Editing a nanobody against the nucleoside triphosphatase YtkD

Let's begin with the surface our binder covers on YtkD, a nucleoside triphosphatase from Staphylococcus. It takes in part of a beta sheet, a loop near the N terminus, and the last helix with the tail that follows it. The structures and binding effects we'll discuss may be believable, but they are all computed, and none has been measured.

Here is the target: MKFTDSHHQTVVLEFKNHHDEQNGEHVLALPIYNQNLVLTRHKDRGIEFPGGKREINESSQEAVQRELYEETGSTIDALYYIAQYEVQGQSHCFKKDVYVVFVDQIEDKTYYHETYGPILTKSLDTIKDDEKSYLLNDPAILACVERMKELGFYQS

And here is the starting nanobody: QVQLVESGGGVVQPGRSLRLSCAASGSISGIFTMGWYRQAPGKQRELVASITILTGLANYADSVKGRFTISRDNSKNTMYLQMNSLKPEDTAVYYCYALLFVPGPGIKMQIDDYWGQGTQVTVSS

The predicted pose of the binder on its target:
């Protein structure tokens, strides 16, 4: 599937499964806890899904676990590799691995790195537009949320 | 292990109907969603329809809404796709799929998917 993001970049989305190669440079978590989405408030960007860059010698699954915990205090019960998307910029391209995550526990931490910790919501529609990170309106990310509902992981 | 066996594909004229079947066998107790994907030549595999096992809630791709109906027969562990008002653009290999929770290493669960071998549907005049 092809999209144009808010920065006029081409985004190519492919839906995946756990048998596919998970080779993204970045990761994104679509976390679910007690029928709620687990979001975070990024200090600079606003409310968004947890994620970040994969570190050297870190698998994509290790990266999503680390970023999710750092930003929200959430631990993982189960995960599913639902998609990969590529952002095709003028000077660079990068791939992002997308995981549906069933959260085990949300720990109350004193420090969340680049975020203010977890935000639970039943639906993205309840988030005020002026509080949303530009990433939360990304067509590729919204397509992944819709696929998550279509596959029965989550109902809003 | 889960095994998925499709049947019911074929060649039909536009406007006609087909019914696909998918029989599930093996370690099926963890299945929470079943459904159908399709892949046309040179296209990505796309989700056509899904059904949630516990609730019976069905989802459809926009391109098939109102024409296709997914259903289950719990007594036979069989899922069906009724395809009405078929169009040439419905021509594809149709795959049955299932999503399930399985035991992971240690005490954690994993989410796994299984796929049938596919059945060809050809809609041509």
């Amino acid at each position: 599937m092809k999209f144009t993001d808010s920065h006029h970049q081409t985004v190519v989305l492919e839906f995946k499964n756990h048998h596919d190669e998970q080779n993204g440079e970045h990761v994104l978590a679509l976390p679910i806890y007690n029928q709620n989405l687990v979001l975070t408030r990024h200090k600079d960007r606003g409310i968004e899904f947890p994620g970040g860059k994969r570190e050297i010698n870190e698998s994509s699954q290790e990266a999503v676990q680390r970023e999710l915990y750092e930003e929200t205090g959430s631990t993982i019960d189960a995960l599913y590799y639902i998609a990969q998307y590529e952002v095709q910029g003028q000077s660079h391209c990068f791939k992002k691995d997308v995981y549906v995550v069933f959260v085990d526990q949300i720990e109350d931490k004193t420090y969340y790195h680049e975020t203010y910790g977890p935000i639970l919501t039943k639906s993205l529609d309840t988030i005020k537009d002026d509080e949303k990170s530009y990433l939360l309106n990304d067509p590729a990310i919204l397509a992944c949320v819709e696929r998550m509902k279509e596959l029965g992981f989550y109902q809003s | 292990q889960v095994q998925l066996v499709e049947s019911g594909g074929g060649v039909v004229q536009p406007g006609r109907s087909l019914r696909l079947s998918c029989a599930a066998s093996g370690s099926i107790s963890g299945i929470f969603t079943m459904g159908w994907y399709r892949q046309a030549p040179g296209k990505q595999r796309e989700l056509v329809a899904s059904i949630t096992i516990l609730t019976g809630l069905a989802n459809y791709a926009d391109s098939v809404k109102g024409r296709f109906t997914i259903s289950r027969d719990n007594s036979k562990n069989t899922m069906y796709l009724q395809m009405n008002s078929l169009k040439p653009e419905d021509t594809a290999v149709y795959y049955c799929y299932a999503l399930l929770f399985v035991p992971g290493p240690g005490i954690k669960m994993q989410i796994d998917d299984y796929w049938g071998q596919g059945t060809q549907v050809t809609v041509s005049s």

We number straight along each chain, without an antibody numbering scheme. At the start, L99, F101 and I111 in the binder's CDR3 cover a patch formed by the target's A78, Y80, F102, L151 and F153. The binder's D112 and D113 reach target H18 and N17, while T33 in CDR1 and S50 in CDR2 hydrogen-bond to the target backbone at L151 and E150. We compare each mutant with the baseline, meaning the best design so far.

Our first edit, M109F in CDR3, is predicted to favor binding. The methionine only grazes target D77 and A78. The phenylalanine rests against A78, and its backbone hydrogen-bonds to the backbones of target D77 and L79. The ring may help settle the loop along this strand, outweighing the hydrogen bonds lost by binder S50 and D112. We carry M109F forward.

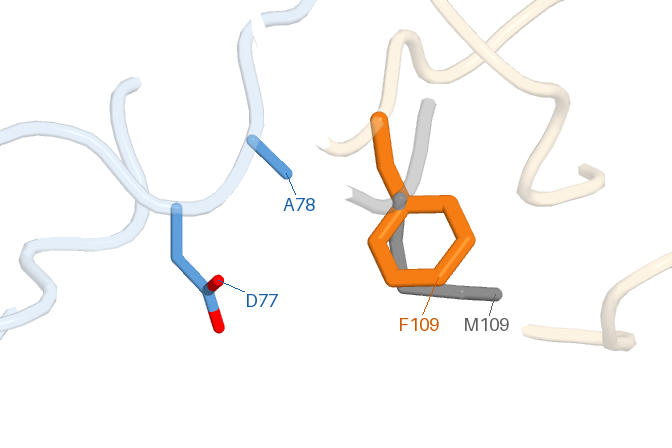
M109F beside target D77 and A78, with the old side chain gray, the new one orange and target residues blue. Here and below, any dashes link polar atoms that lie close in one sampled model; the description keeps to bonds found in a majority of the models.

With T52H in CDR2, the binder is predicted to hold the target far less firmly. Threonine just brushes target G152, whereas histidine finds no lasting contact, and binder F32 loses G152 as well. Perhaps the ring is too bulky to sit so near the target's backbone. The baseline stands.

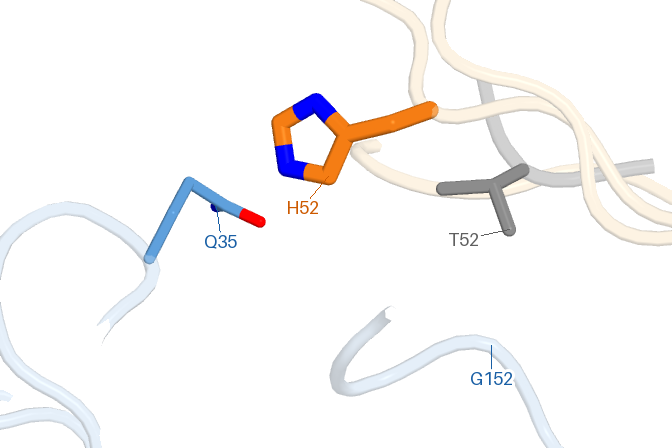
T52H, shown with target Q35 and G152.

The next mutant combines F32R in CDR1 with D113N in CDR3, and its modelled complex is much looser. In the baseline, F32 lies against target F102, G152 and F153, while D113 touches target N17 and hydrogen-bonds to Y80. The mutant can't be placed reliably, so we have no new contacts to read. A charge facing those aromatic rings could be costly, but we can't separate the two edits.

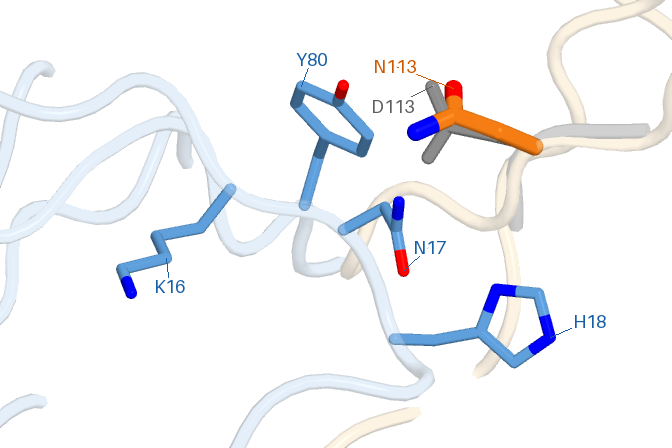
D113N with target K16, N17, H18 and Y80, the mutant overlaid on the baseline's pose.

L99V in CDR3 is expected to lower affinity sharply. Leucine spans target Y80, L151 and F153, but valine, a carbon shorter, reaches only F153. Elsewhere, binder Y37 loses a hydrogen bond to target R147, and new CDR2 contacts with the target's tail don't compensate. Being hydrophobic seems insufficient here without the reach.

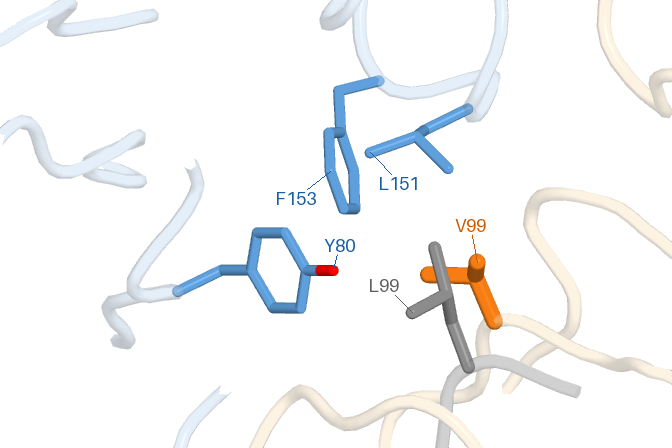
L99V among target Y80, L151 and F153.

With Q110W and I111F together in CDR3, predicted binding holds roughly steady. Where glutamine skims target Q61 and L79, tryptophan lies against both and against H18. Phenylalanine keeps the isoleucine's partners and adds packing on target L79, although binder L99 slips off target L151. So the added contact brings no clear gain, and we keep neither edit.

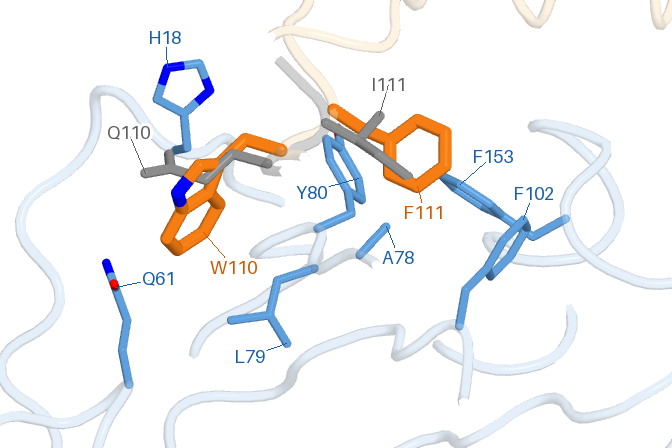
Q110W and I111F with target H18, Q61, A78, L79, Y80, F102 and F153.

Pairing L57I in CDR2 with L99W in CDR3 is predicted to strongly disfavor binding. Binder L57 hardly reaches target Q155, while L99 sits among target Y80, L151 and F153. No trustworthy arrangement emerges for the mutant. Crowding by the large tryptophan is a reasonable guess, though neither edit is tested alone.

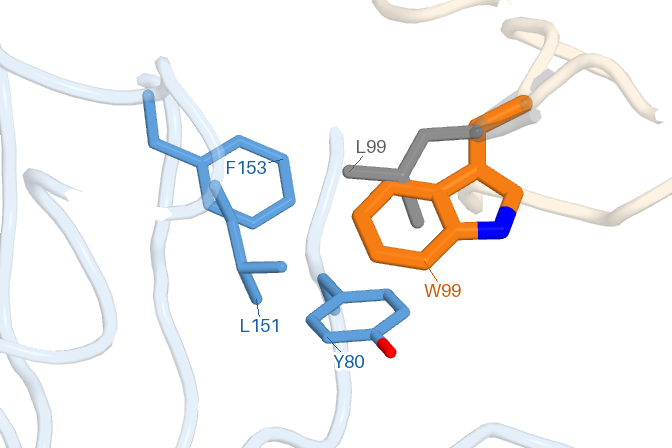
L99W, shown with target Y80, L151 and F153.

With I111V in CDR3, the modelled binder grips the target much less firmly. Valine keeps the backbone hydrogen bond to target L79 and still meets Y80, F102 and F153, but it loses A78. Binder T33 also gives up its bond to target L151, and binder L99 leaves target Y80. Removing one carbon apparently unsettles the surrounding fit.

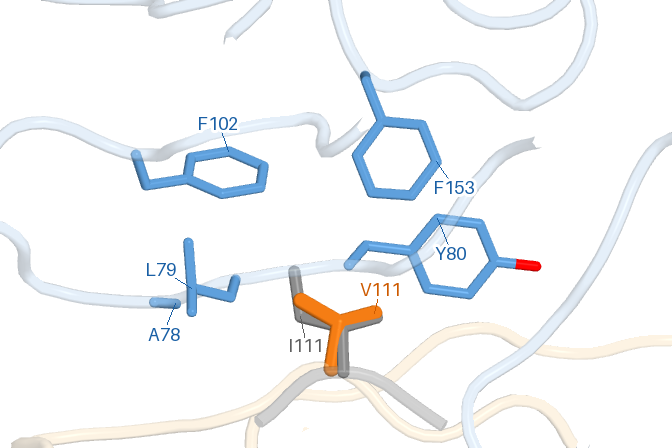
I111V among target A78, L79, Y80, F102 and F153.

Now L99V returns alongside Q110S, and the complex is predicted to be far looser than the baseline's. The original leucine bridges target Y80, L151 and F153, and the glutamine makes only glancing contact with target Q61 and L79. The mutant's placement is too uncertain to interpret. Since L99V alone is very damaging, it could account for this result without any contribution from the serine.

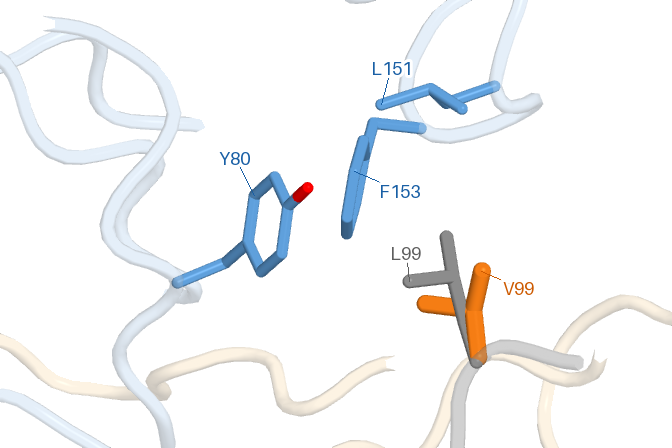
L99V with target Y80, L151 and F153, the mutant superimposed on the baseline's pose.

T33W in CDR1 is expected to lower affinity. Tryptophan, like threonine, hydrogen-bonds to the backbone of target L151, and it also leans on that residue. But binder Y97 loses L151, and binder D113 loses its hold on target Y80. The large ring may be gaining its contact at its neighbors' expense.

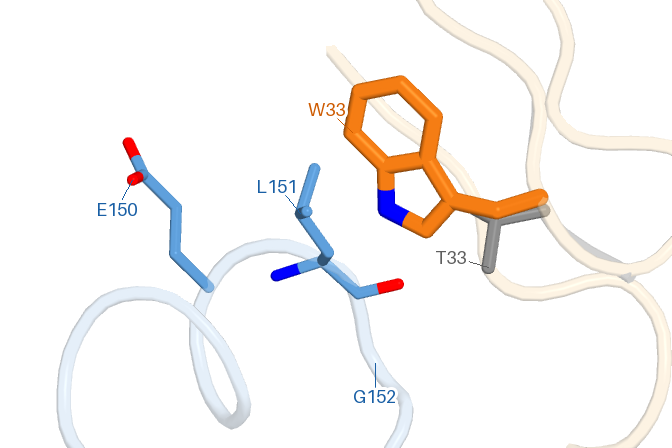
T33W beside target E150, L151 and G152.

With D112I in CDR3, predicted binding improves. Both side chains lie against target H18, and isoleucine may suit that ring because it offers a nonpolar surface with no charge to pull out of water. Binder S50 regains its bond to the backbone of target E150, and binder Q110 gains one to target Q61, though binder D113 lets go of target Y80. D112I joins the baseline.

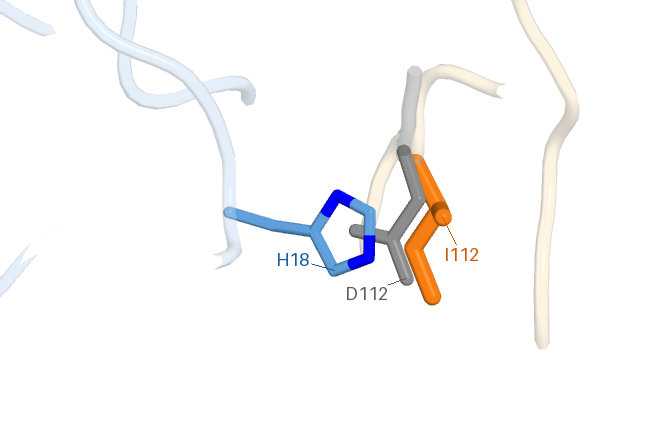
D112I next to target H18.

The same substitution next door, D113I, has an essentially neutral influence on predicted binding. Aspartate here touches target N17 and hydrogen-bonds to H18. Isoleucine keeps N17 and trades the bond for packing against target Y80. Meanwhile, binder Y97 replaces T33 in bonding to target L151. The exchanges seem to cancel, and we keep the aspartate.

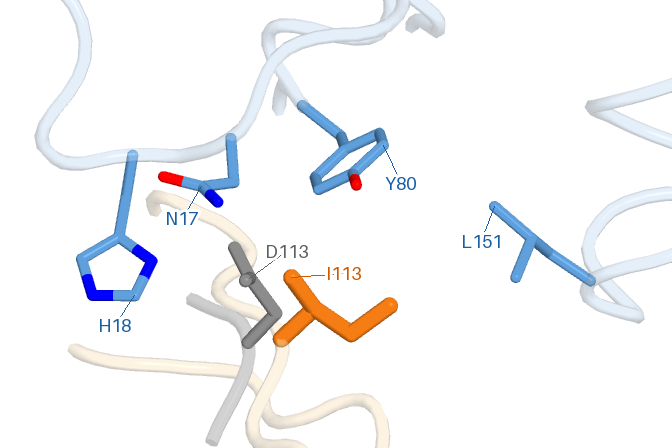
D113I with target N17, H18, Y80 and L151.

With T33V in CDR1 and I107L in CDR3, the binder is expected to hold the target less firmly. Valine lacks threonine's hydroxyl and loses the bond to target L151, touching G152 and F153 instead. Position 107 shifts from target I76 to A78 while keeping L79. Binder F109 loses target A78 and its backbone bond to L79, and a new salt bridge from binder K108 to target D104 doesn't rescue the mutant. Either edit could be responsible.

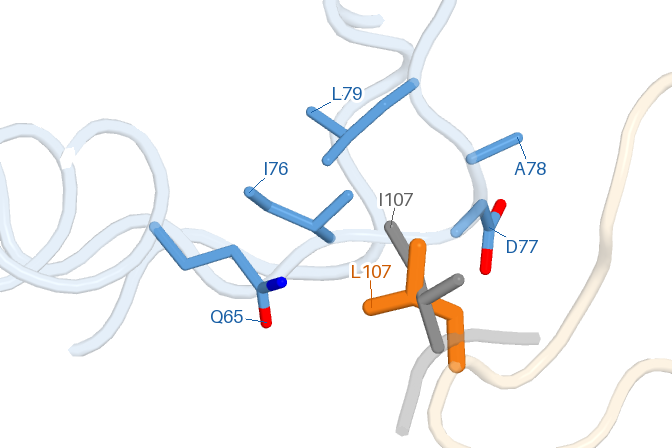
I107L with target Q65, I76, D77, A78 and L79.

The complex bearing N59K in CDR2 is likely, by prediction, to be looser than the baseline's. Asparagine only skirts target K149 and E150, whereas lysine hydrogen-bonds to the K149 backbone. However, binder T33 and S50 both lose their bonds to the same helix end, suggesting that accommodating the long lysine disturbs a better arrangement.

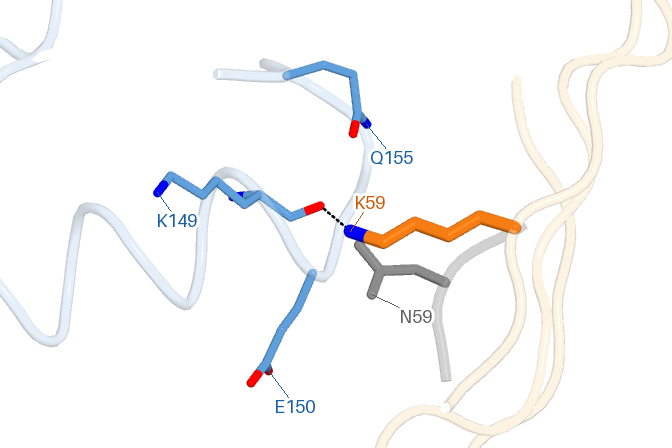
N59K near target K149, E150 and Q155.

G30S in CDR1, together with I111L in CDR3, is expected to raise affinity. Position 30 has no stable target contact before or after. Leucine keeps the backbone bond to target L79 and the packing on Y80, F102 and F153, but no longer packs against A78 or L79. Binder F32 recovers target G152, and binder D113 moves its hydrogen bond from target H18 back to Y80. Leucine's shape may let its neighbors settle, though serine could help indirectly. We carry both forward.

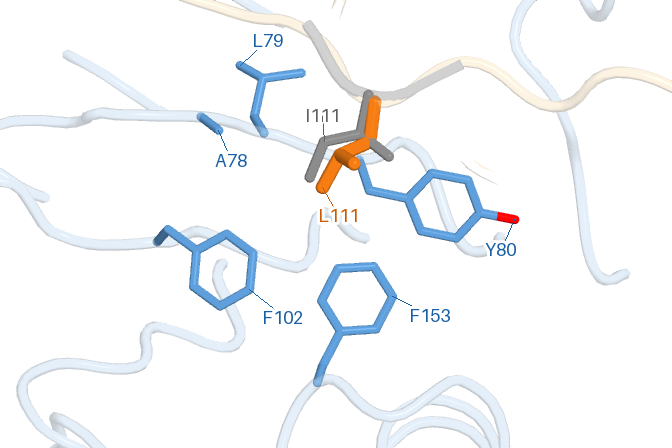
I111L among target A78, L79, Y80, F102 and F153.

With F109Y in CDR3, computed binding stays about level. Tyrosine makes the same backbone bonds to target D77 and L79 and the same contact with A78. Its hydroxyl appears to find nothing useful to do, so phenylalanine stays.

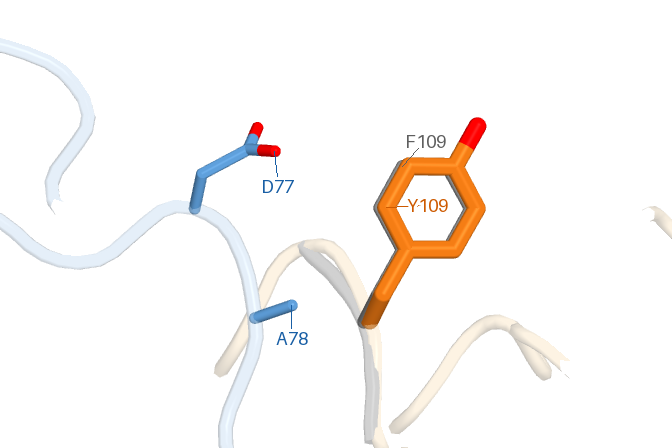
F109Y beside target D77 and A78.

T52P in CDR2 is predicted to favor binding. Threonine lightly touches target L151 and G152, whereas proline sits against G152, with no changes in contact elsewhere. Glycine leaves its backbone exposed, and a compact nonpolar ring may fit there where the larger, polar histidine does not. Proline may also stiffen the binder's loop. T52P enters the baseline.

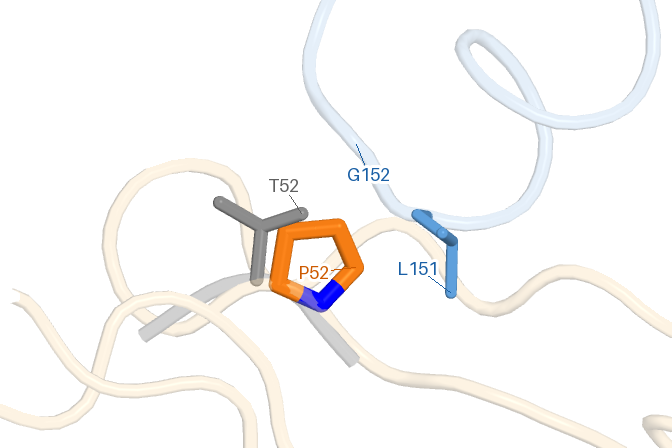
T52P beside target L151 and G152.

With L111S in CDR3, the binder's predicted hold is far weaker. Serine still hydrogen-bonds to the backbone of target L79 and touches Y80, but the leucine's contacts with F102 and F153 are gone. Binder F109 also loses target A78 and its bond to L79. A small polar side chain probably leaves this aromatic patch poorly filled, and we keep leucine.

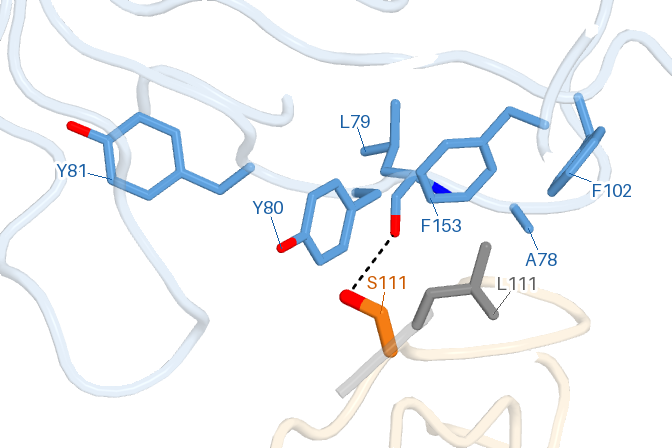
L111S with target A78, L79, Y80, Y81, F102 and F153.

Our best design therefore carries G30S, T52P, M109F, I111L and D112I. It is predicted to bind far better than the starting nanobody, and its interface is modelled with confidence.

Here is its sequence: QVQLVESGGGVVQPGRSLRLSCAASGSISSIFTMGWYRQAPGKQRELVASIPILTGLANYADSVKGRFTISRDNSKNTMYLQMNSLKPEDTAVYYCYALLFVPGPGIKFQLIDYWGQGTQVTVSS

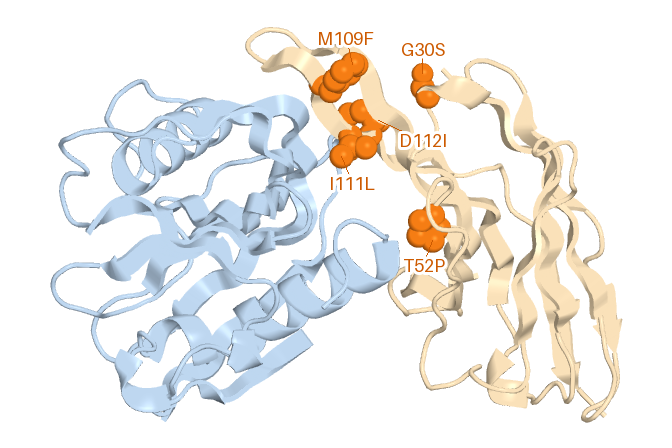
The whole final complex, with the target pale blue, the binder pale orange and side chains that differ from the start as orange spheres.

So what does this target want? The predictions favor a CDR3 that pairs its backbone with target D77 and L79 while filling the patch around target Y80, F102 and F153. On the binder, that means leucine at 99 and a sizeable hydrophobic residue at 111, where leucine features in the best design and isoleucine or phenylalanine also appears workable. They favor an aromatic ring at 109, either phenylalanine or tyrosine, and isoleucine over aspartate at 112, against target H18. Binder position 113 accepts either of those two.

Around the target's last helix and tail, the predictions favor compact binder residues: proline at 52, and T33 and S50 to hydrogen-bond to the exposed backbone, with F32 retained against the nearby aromatic rings. They argue against shortening 99 or 111, making 111 polar, or putting bulky or long side chains at 33, 52 or 59, where even a new contact can come at the cost of those already in place.